# Mutating an antibody against the sulfurtransferase TusA

The target is the sulfurtransferase TusA from Alphaproteobacteria.

Target sequence (residues are named without a prefix): MADLEVDALGLLCPLPVLRLRKRMAPLPSGATVVLLADDPAAQIDVPHFCAEGGHEFLGVEGHAYSLRKG

Starting antibody Fv (heavy chain H: and light chain L:, each numbered sequentially): VH: QVQLVQSGAEVKKPGSSVKVSCKASGYNFSMSTISWVRQAPGQGLEYLGIINLFFGGTNYNEKFKGRVTITADKSTSTAYMELSSLRSEDTAVYYCAREYQSEDNPGISKMVWGQGTMVTVSS VL: DVVMTQSPLSLPVTLGQPASISCRSSQSLVNRNGNNYLYWFQQRPGQSPRRLIYKASNRDSGVPDRFSGSGSGTDFTLKISRVEAEDVGVYYCMQTWQLPFTFGQGTKLEIK

Predicted structure:
Amino acid sequence: MADLEVDALGLLCPLPVLRLRKRMAPLPSGATVVLLADDPAAQIDVPHFCAEGGHEFLGVEGHAYSLRKG
Amino acid sequence: QVQLVQSGAEVKKPGSSVKVSCKASGYNFSMSTISWVRQAPGQGLEYLGIINLFFGGTNYNEKFKGRVTITADKSTSTAYMELSSLRSEDTAVYYCAREYQSEDNPGISKMVWGQGTMVTVSS
Amino acid sequence: DVVMTQSPLSLPVTLGQPASISCRSSQSLVNRNGNNYLYWFQQRPGQSPRRLIYKASNRDSGVPDRFSGSGSGTDFTLKISRVEAEDVGVYYCMQTWQLPFTFGQGTKLEIK
Repeated sequence: MADLEVDALGLLCPLPVLRLRKRMAPLPSGATVVLLADDPAAQIDVPHFCAEGGHEFLGVEGHAYSLRKG
Repeated sequence: QVQLVQSGAEVKKPGSSVKVSCKASGYNFSMSTISWVRQAPGQGLEYLGIINLFFGGTNYNEKFKGRVTITADKSTSTAYMELSSLRSEDTAVYYCAREYQSEDNPGISKMVWGQGTMVTVSS
Repeated sequence: DVVMTQSPLSLPVTLGQPASISCRSSQSLVNRNGNNYLYWFQQRPGQSPRRLIYKASNRDSGVPDRFSGSGSGTDFTLKISRVEAEDVGVYYCMQTWQLPFTFGQGTKLEIK
């Protein structure tokens, strides 16, 4: 189970990742987060966000993107 | 009203490069993606790649491996696609397309296409 | 890559009659919430493509209601309830399920 699930269904670039960043900001390092996003751009944005922010991208199942806060 | 205006037609020799511009008019906020698609004469549509204008992340169709570079300049709302090591089979119309979120109804997507740029590669 | 297969590739239609275009994907395009990652495009002769449908069934703004999209998973259909002269062109499906995005081969609709 993820420590946080962020619902961004129906949102388009850049809003899913902006919501993700805001919602996970108070979490401690090592917390697991899932983003639900149906924006096609999330496929490039979530890995990019993880790389730029020092987070571990854990993968995607369907359009549920998993990561671990760094 | 959002429009995409592309640079003019080009004639190139094999082995050279081409860089096509795609300028978005209207609202200058970078809350969209730009995709690049091409169409050889009499053929279907073929995806080249995408850039996120807000974050700058890109992805390229591996079919073009290393020959396509997509960039953007947020200050001018202009995206660029560069194709290197041109071959005759790269002769095509190159389109940009912008997908963005409706201002009035978040979650409703809108898409506009540029007019296309003919690139002819011949010796 | 996800392979998109359209049928028919050529579709002659009498004015005022319905038209139906099929698109099949090599993988399921539906997520656990029931959203299908498929677009339909129209390209009139000499023009840029125009998106008609997103998420398999949602019409873009300004698209006439005679166009409708349906289907889920791997099988999708674009229907035109009454073909008009302005509908002549080539129709493409495109999956947005995974990168790289891929198009079907196109269906040329013409008036017979």

All structures and binding outcomes here are computational predictions, and none has been measured.

## The heavy chain's first and second loops

Q: What does H:M31Y, in CDR-H1, do to the starting design?

A: It is predicted to be harmless, with no gain. Tyrosine rests against the target's P14 just as methionine does, so its ring appears to add little. The starting antibody remains the working design.

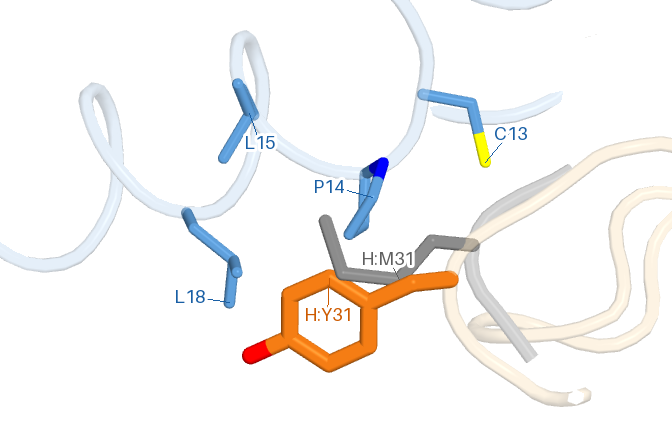
H:M31Y near C13, P14, L15 and L18, with the old side chain in gray, the new one in orange and target residues in blue. Throughout, dashed lines are the polar contacts of just the one model drawn; only those that persist from model to model count as bonds in the text.

Q: How does H:N52R, in CDR-H2, fare?

A: This mutation is predicted to be harmful and is dropped. Asparagine touches C13 and hydrogen-bonds to D45. Arginine could in principle pair with that aspartate, but the variant cannot be placed reliably on the target. The long, charged side chain may be hard to accommodate here.

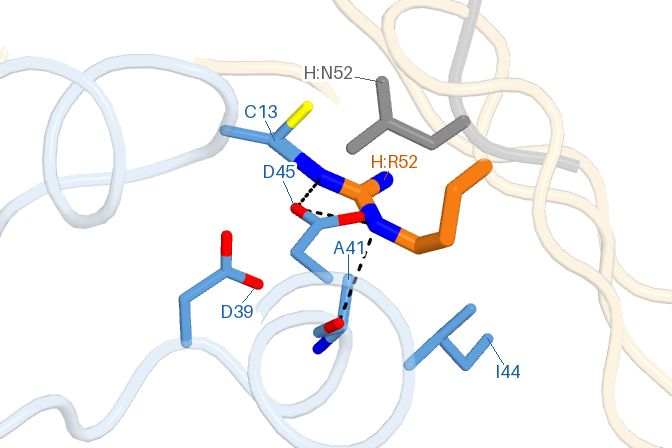
H:N52R with target residues C13, D39, A41, I44 and D45.

## Around the third loops

Q: What happens with L:F101L, in CDR-L3?

A: It is predicted to be very helpful and enters the working design. Leucine keeps phenylalanine's contact with P40, while the surrounding interface shifts. H:F55 gains a backbone hydrogen bond with H48, H:Q101 reaches L15, and L:N31 hydrogen-bonds to H63. The salt bridge from L:K55 to D38 and the backbone hydrogen bond between L:W97 and Q43 are lost. A smaller hydrophobic residue against the proline may let both chains settle more favorably.

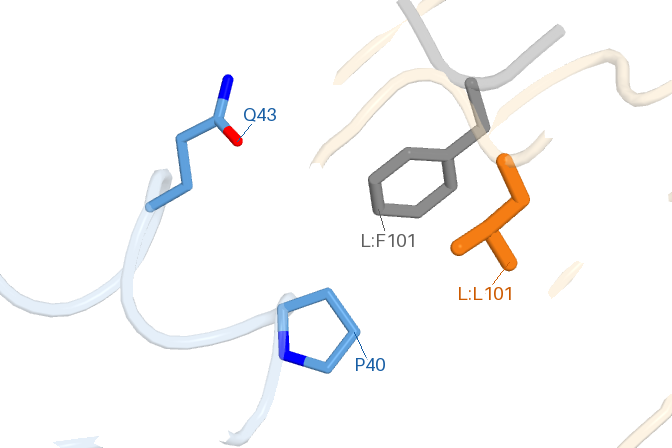
L:F101L beside the target's P40 and Q43.

Q: What about L:L99N, in the same loop?

A: The change is predicted to be very harmful, so leucine stays. It lies against P40, Q43 and I44 and shares a backbone hydrogen bond with Q43. The asparagine variant has no dependable model, but a polar amide is plausibly a poor match for proline and isoleucine.

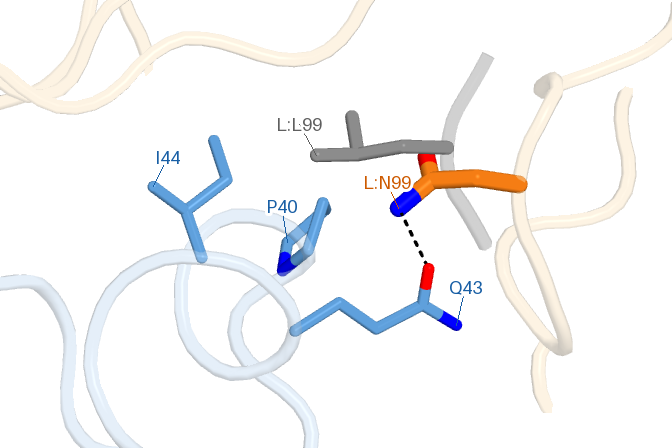
L:L99N with P40, Q43 and I44 of the target.

Q: And L:L99Y?

A: This too is predicted to be very harmful and is discarded. Its placement is uncertain, so the fate of leucine's contacts with P40, Q43 and I44 is unknown. Together, the two substitutions suggest that the site prefers a nonpolar side chain of moderate size.

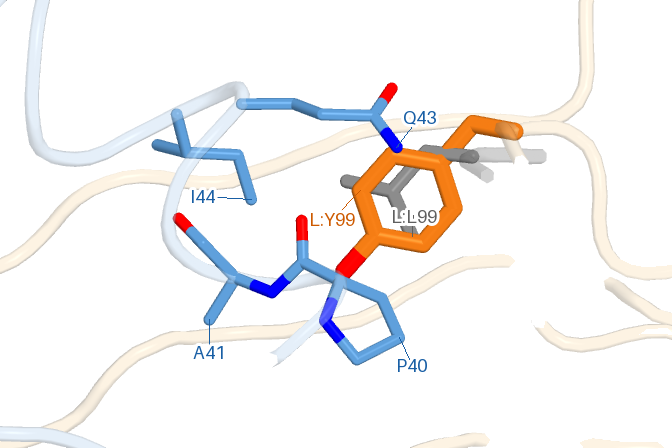
L:L99Y with target residues P40, A41, Q43 and I44.

Q: What comes of pairing H:T33L in CDR-H1 with L:Q98V in CDR-L3?

A: The pair is predicted to be harmful, and neither mutation is kept. H:T33 touches C13, whereas leucine meets A41. L:Q98 only grazes P40 and Q43, and valine only grazes Q43. H:Q101 also loses L15, and L:N31 loses its hydrogen bond to H63. The heavy-chain mutation alters the more direct contact, but this step cannot separate the two.

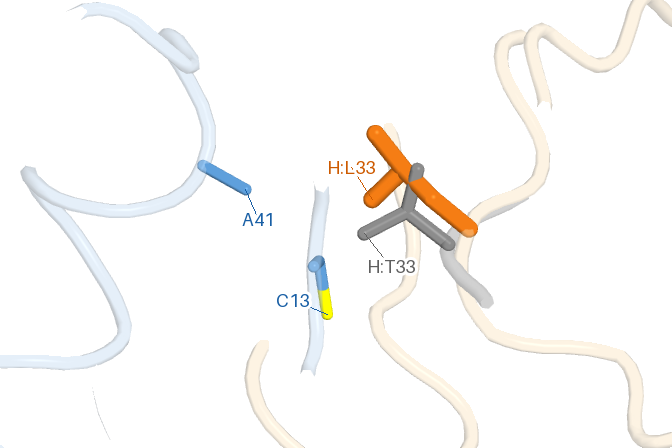
H:T33L near the target's C13 and A41.

Q: How does the design respond to H:Q101V in CDR-H3 plus L:T96I in CDR-L3?

A: The combination is predicted to be very harmful and is set aside. H:Q101 lies along L11, L12 and L15 and hydrogen-bonds to the backbone of L12, while L:T96 just brushes D38 and P40. Valine is shorter than glutamine, and its side chain cannot form that bond. This is only a possible cause, since two residues change and the modelled complex is unreliable.

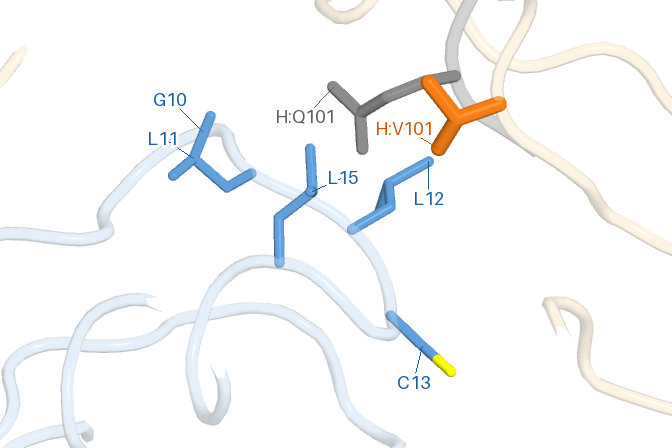
H:Q101V with target residues G10, L11, L12, C13 and L15.

## The surfaces around H63 and D45

Q: What is the effect of L:N31F, in CDR-L1?

A: It is predicted to be helpful and is carried forward. Asparagine's hydrogen bond to H63 gives way to a ring nestled against L9, G62 and H63, and L:W97 gains contact with G62. The broader packing seems to outweigh the lost bond.

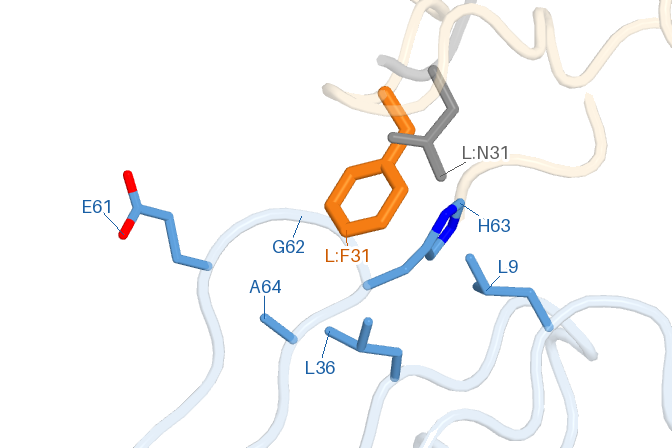
L:N31F among target residues including L9, G62 and H63.

Q: What if H:F54W in CDR-H2 comes together with L:W97L in CDR-L3?

A: This step is predicted to be very harmful, and both are dropped. H:F54 covers P14 and L18, but tryptophan keeps only P14. Leucine in place of L:W97 still meets G62 and H63, yet the backbone hydrogen bonds with Q43 and H63 vanish, suggesting that the loop shifts. L:L99 also loses P40 and I44, and H:E99 loses L12. New contacts with H48, A64 and L36 apparently fail to compensate. Neither mutation can be blamed alone.

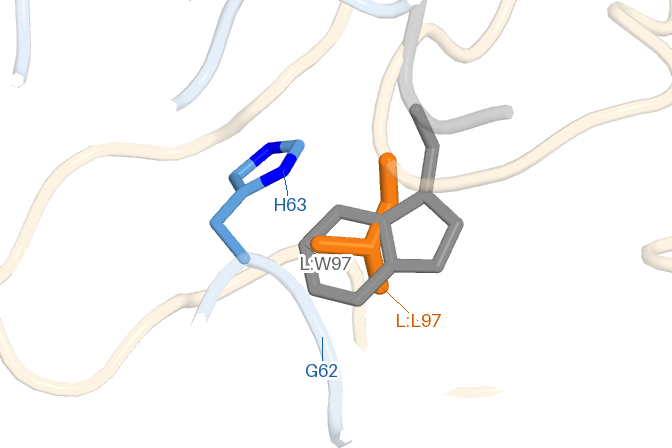
L:W97L beside the target's G62 and H63.

Q: Does H:G57F, in CDR-H2, make a difference?

A: It is predicted to be harmless but no better, so glycine stays. Glycine scarcely reaches I44, whereas phenylalanine spreads over I44, D45, H48 and E52. Meanwhile, H:F55 loses D45. That loss, or the cost of covering acidic groups with a nonpolar ring, may cancel the added packing.

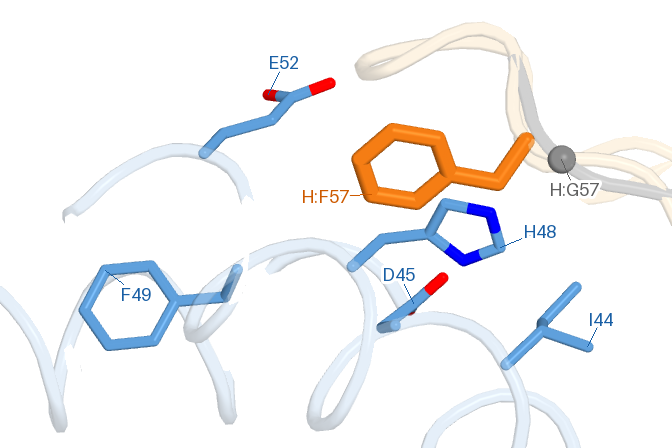
H:G57F with target residues I44, D45, H48, F49 and E52.

Q: How do H:T33M and L:Q98F perform together?

A: They are predicted to be harmful and are not kept. Methionine trades threonine's contact with C13 for one with P40, while L:L101 loses P40, which suggests competition for the proline. L:F98, like glutamine, only skims Q43. Both longer replacements for H:T33 give up C13, though neither is tested without a change at L:Q98.

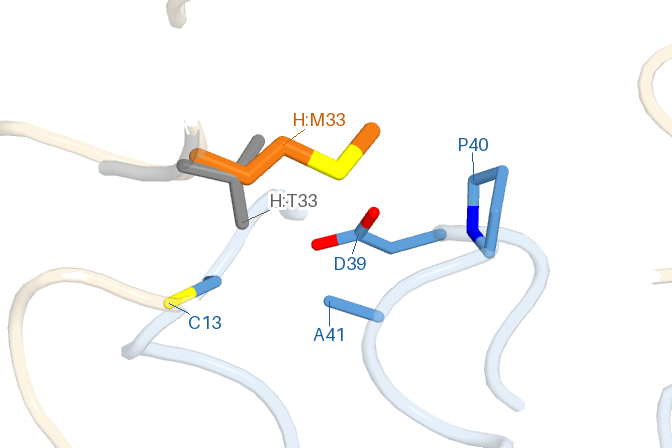
H:T33M near C13, D39, P40 and A41 of the target.

Q: What follows from H:F55N, in CDR-H2?

A: The swap is predicted to be harmless, and the working design is unchanged. Phenylalanine leans on P14, V17 and D45, while asparagine hydrogen-bonds to D45 and touches H48. With both nonpolar and polar partners in reach, this position seems to accept either chemistry.

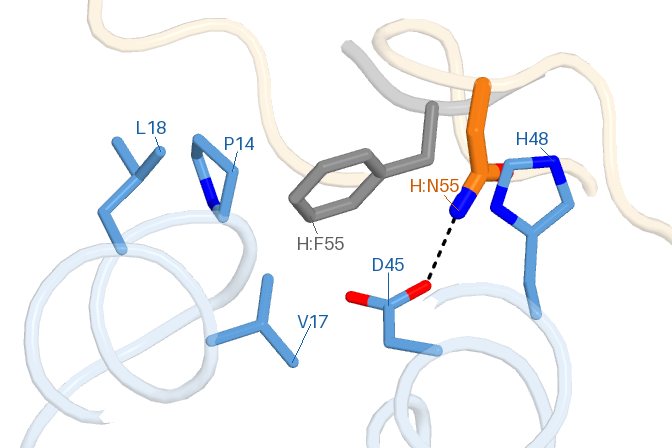
H:F55N with target residues P14, V17, L18, D45 and H48.

Q: What does L:Y37H do in CDR-L1?

A: It is predicted to be very harmful, so tyrosine is retained. Both rings contact D38 and H63, but in this model histidine lacks tyrosine's hydrogen bond to D38. Tyrosine's longer reach may make it easier to bond and pack at the same time.

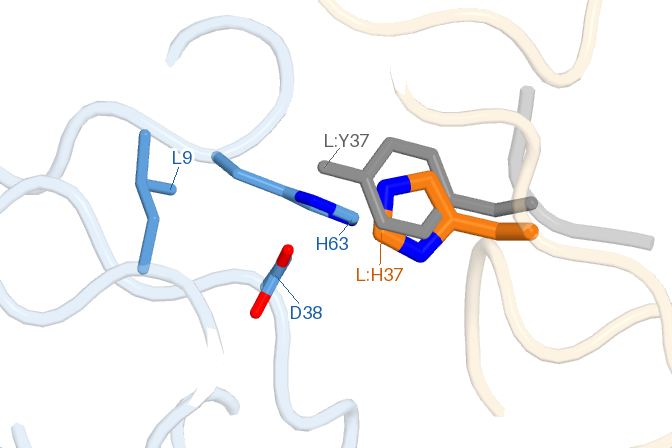
L:Y37H beside the target's L9, D38 and H63.

Q: Back in CDR-H2, how does H:N52S fare?

A: This mutation is predicted to be helpful and joins the working design. Serine preserves asparagine's hydrogen bond to D45, and nearby H:F55 gains contact with L18. The loop may sit a little differently with serine, although such a modest change in contacts only partly explains the result.

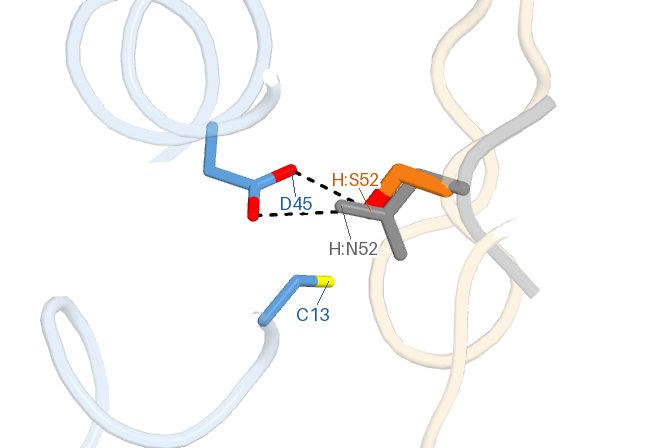
H:N52S with target residues C13 and D45.

Q: What about H:S52L combined with H:Y100M in CDR-H3?

A: Together they are predicted to be harmless, without benefit, and neither is adopted. Leucine exchanges the hydrogen bond to D45 for packing against A41, I44 and D45. H:Y100 and its replacement both hardly reach L12. Elsewhere, H:T33 loses C13, L:L101 loses P40, and L:L99 no longer rests against Q43. The new packing may offset these losses, so serine's hydrogen bond appears replaceable.

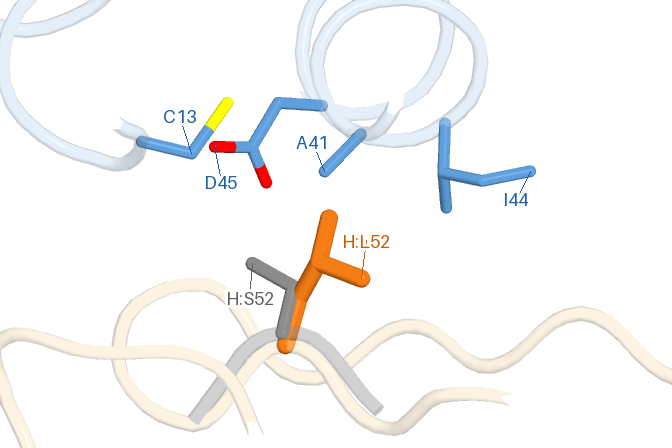
H:S52L near the target's C13, A41, I44 and D45.

Q: What results from H:G57V together with L:F31N, which restores the starting asparagine?

A: The step is predicted to be helpful, and both mutations are carried forward. Valine settles against I44 and H48, where glycine offers almost nothing, and H:F55 trades L18 for H48. L:N31 only brushes L9 and H63, giving up the ring's packing, while L:N33 loses L9 and L:L99 loses I44. Since L:N31F is favorable on its own earlier, valine may supply the gain, but no variant isolates it.

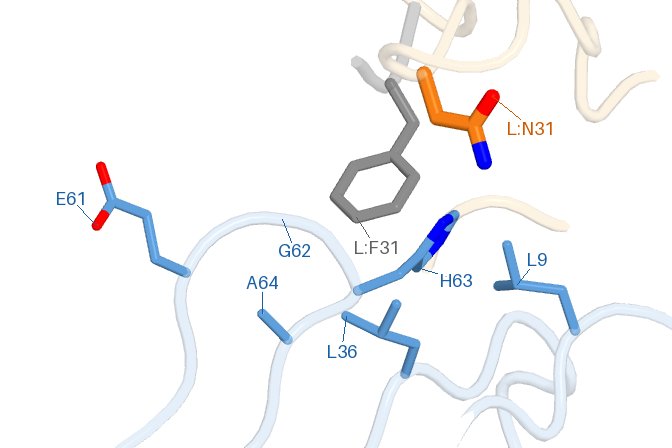
L:F31N among target residues including L9, G62 and H63.

## The neighborhoods of D38 and H48

Q: How does L:T96L, in CDR-L3, compare?

A: It is predicted to be harmless, with no advantage, and threonine stays. Both side chains make only glancing contact with D38 and P40. Tolerance of leucine here hints that H:Q101V is the costlier half of its earlier pairing, although isoleucine could behave differently.

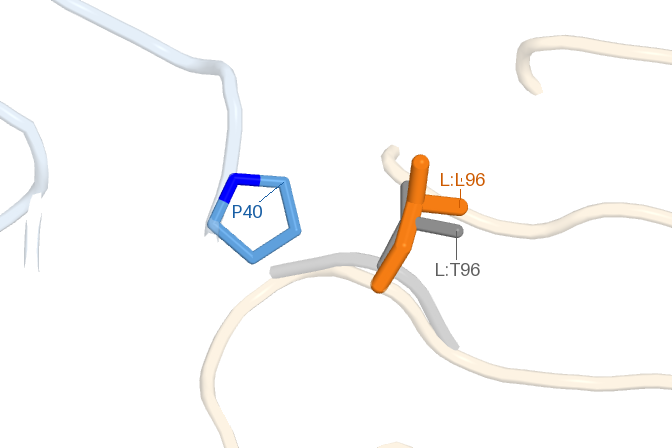
L:T96L near the target's P40.

Q: What happens when H:V57Y is paired with L:Y37H?

A: The pair is predicted to be harmful and is dropped. H:Y57 keeps valine's contacts with I44 and H48, extends to D45 and hydrogen-bonds to E52. This time L:H37 holds the hydrogen bond to D38 and still touches H63. L:N31 also bonds to D38 and L:N33 regains L9, while H:F55 loses H48 and L:W97 loses G62. These contacts do not clearly explain the decline. L:Y37H is suspect because it is unfavorable alone, and if it is responsible, a bond to D38 is only part of what tyrosine offers.

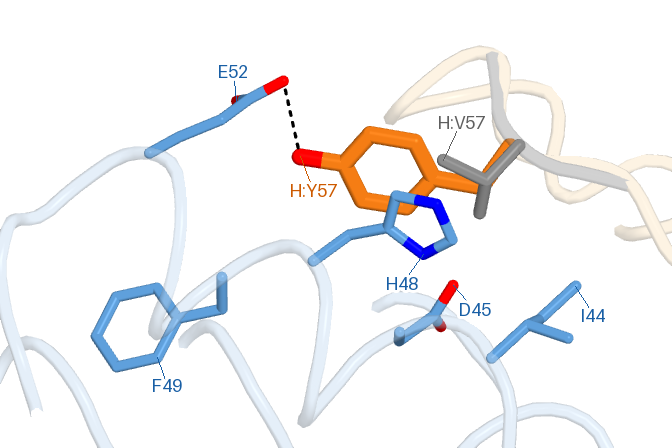
H:V57Y with target residues I44, D45, H48, F49 and E52.

## The whole interface

The best design of the series carries H:N52S, H:G57V and L:F101L, and is predicted to bind far better than the start.

Its sequence: VH: QVQLVQSGAEVKKPGSSVKVSCKASGYNFSMSTISWVRQAPGQGLEYLGIISLFFGVTNYNEKFKGRVTITADKSTSTAYMELSSLRSEDTAVYYCAREYQSEDNPGISKMVWGQGTMVTVSS VL: DVVMTQSPLSLPVTLGQPASISCRSSQSLVNRNGNNYLYWFQQRPGQSPRRLIYKASNRDSGVPDRFSGSGSGTDFTLKISRVEAEDVGVYYCMQTWQLPLTFGQGTKLEIK

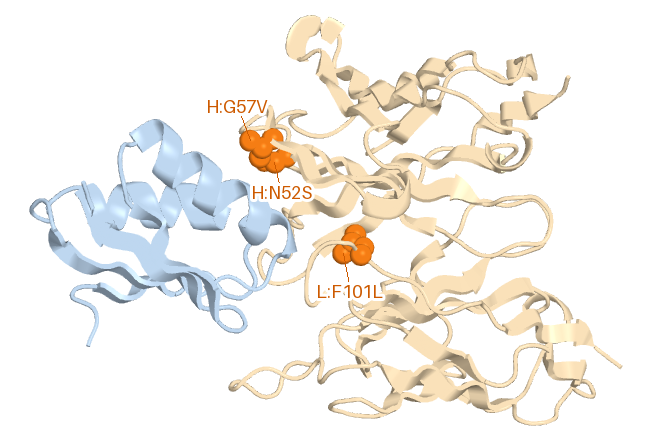
The final complex, with the target in pale blue, the antibody in pale orange and side chains that differ from the start as orange spheres.

On the light chain, the predictions favor medium-sized aliphatic residues around the target's P40, namely L:L99 and L:L101. They also favor L:Y37 against D38 and H63. L:W97 covers G62 and H63, and L:R32 forms a salt bridge with E5, though the former is changed only in a pair and the latter never. Phenylalanine in place of L:N31 is favorable too, but is untested alongside H:V57.

On the heavy chain, they favor serine over asparagine or arginine at H:S52, facing D45, with leucine tolerated in a paired change. Evidence from pairs also supports compact H:V57 against I44 and H48, short H:T33 by C13, H:F54 over P14 and L18, and the amide of H:Q101 reaching the backbone of G10 and L12. H:M31 and H:F55 are more forgiving.

The predictions argue against asparagine or tyrosine in place of L:L99, phenylalanine at L:L101, histidine at L:Y37 and arginine at H:S52. They also show no benefit from large rings at H:V57 despite wider contact, so this target appears to reward side chains that fit their site more than those that simply cover more of it.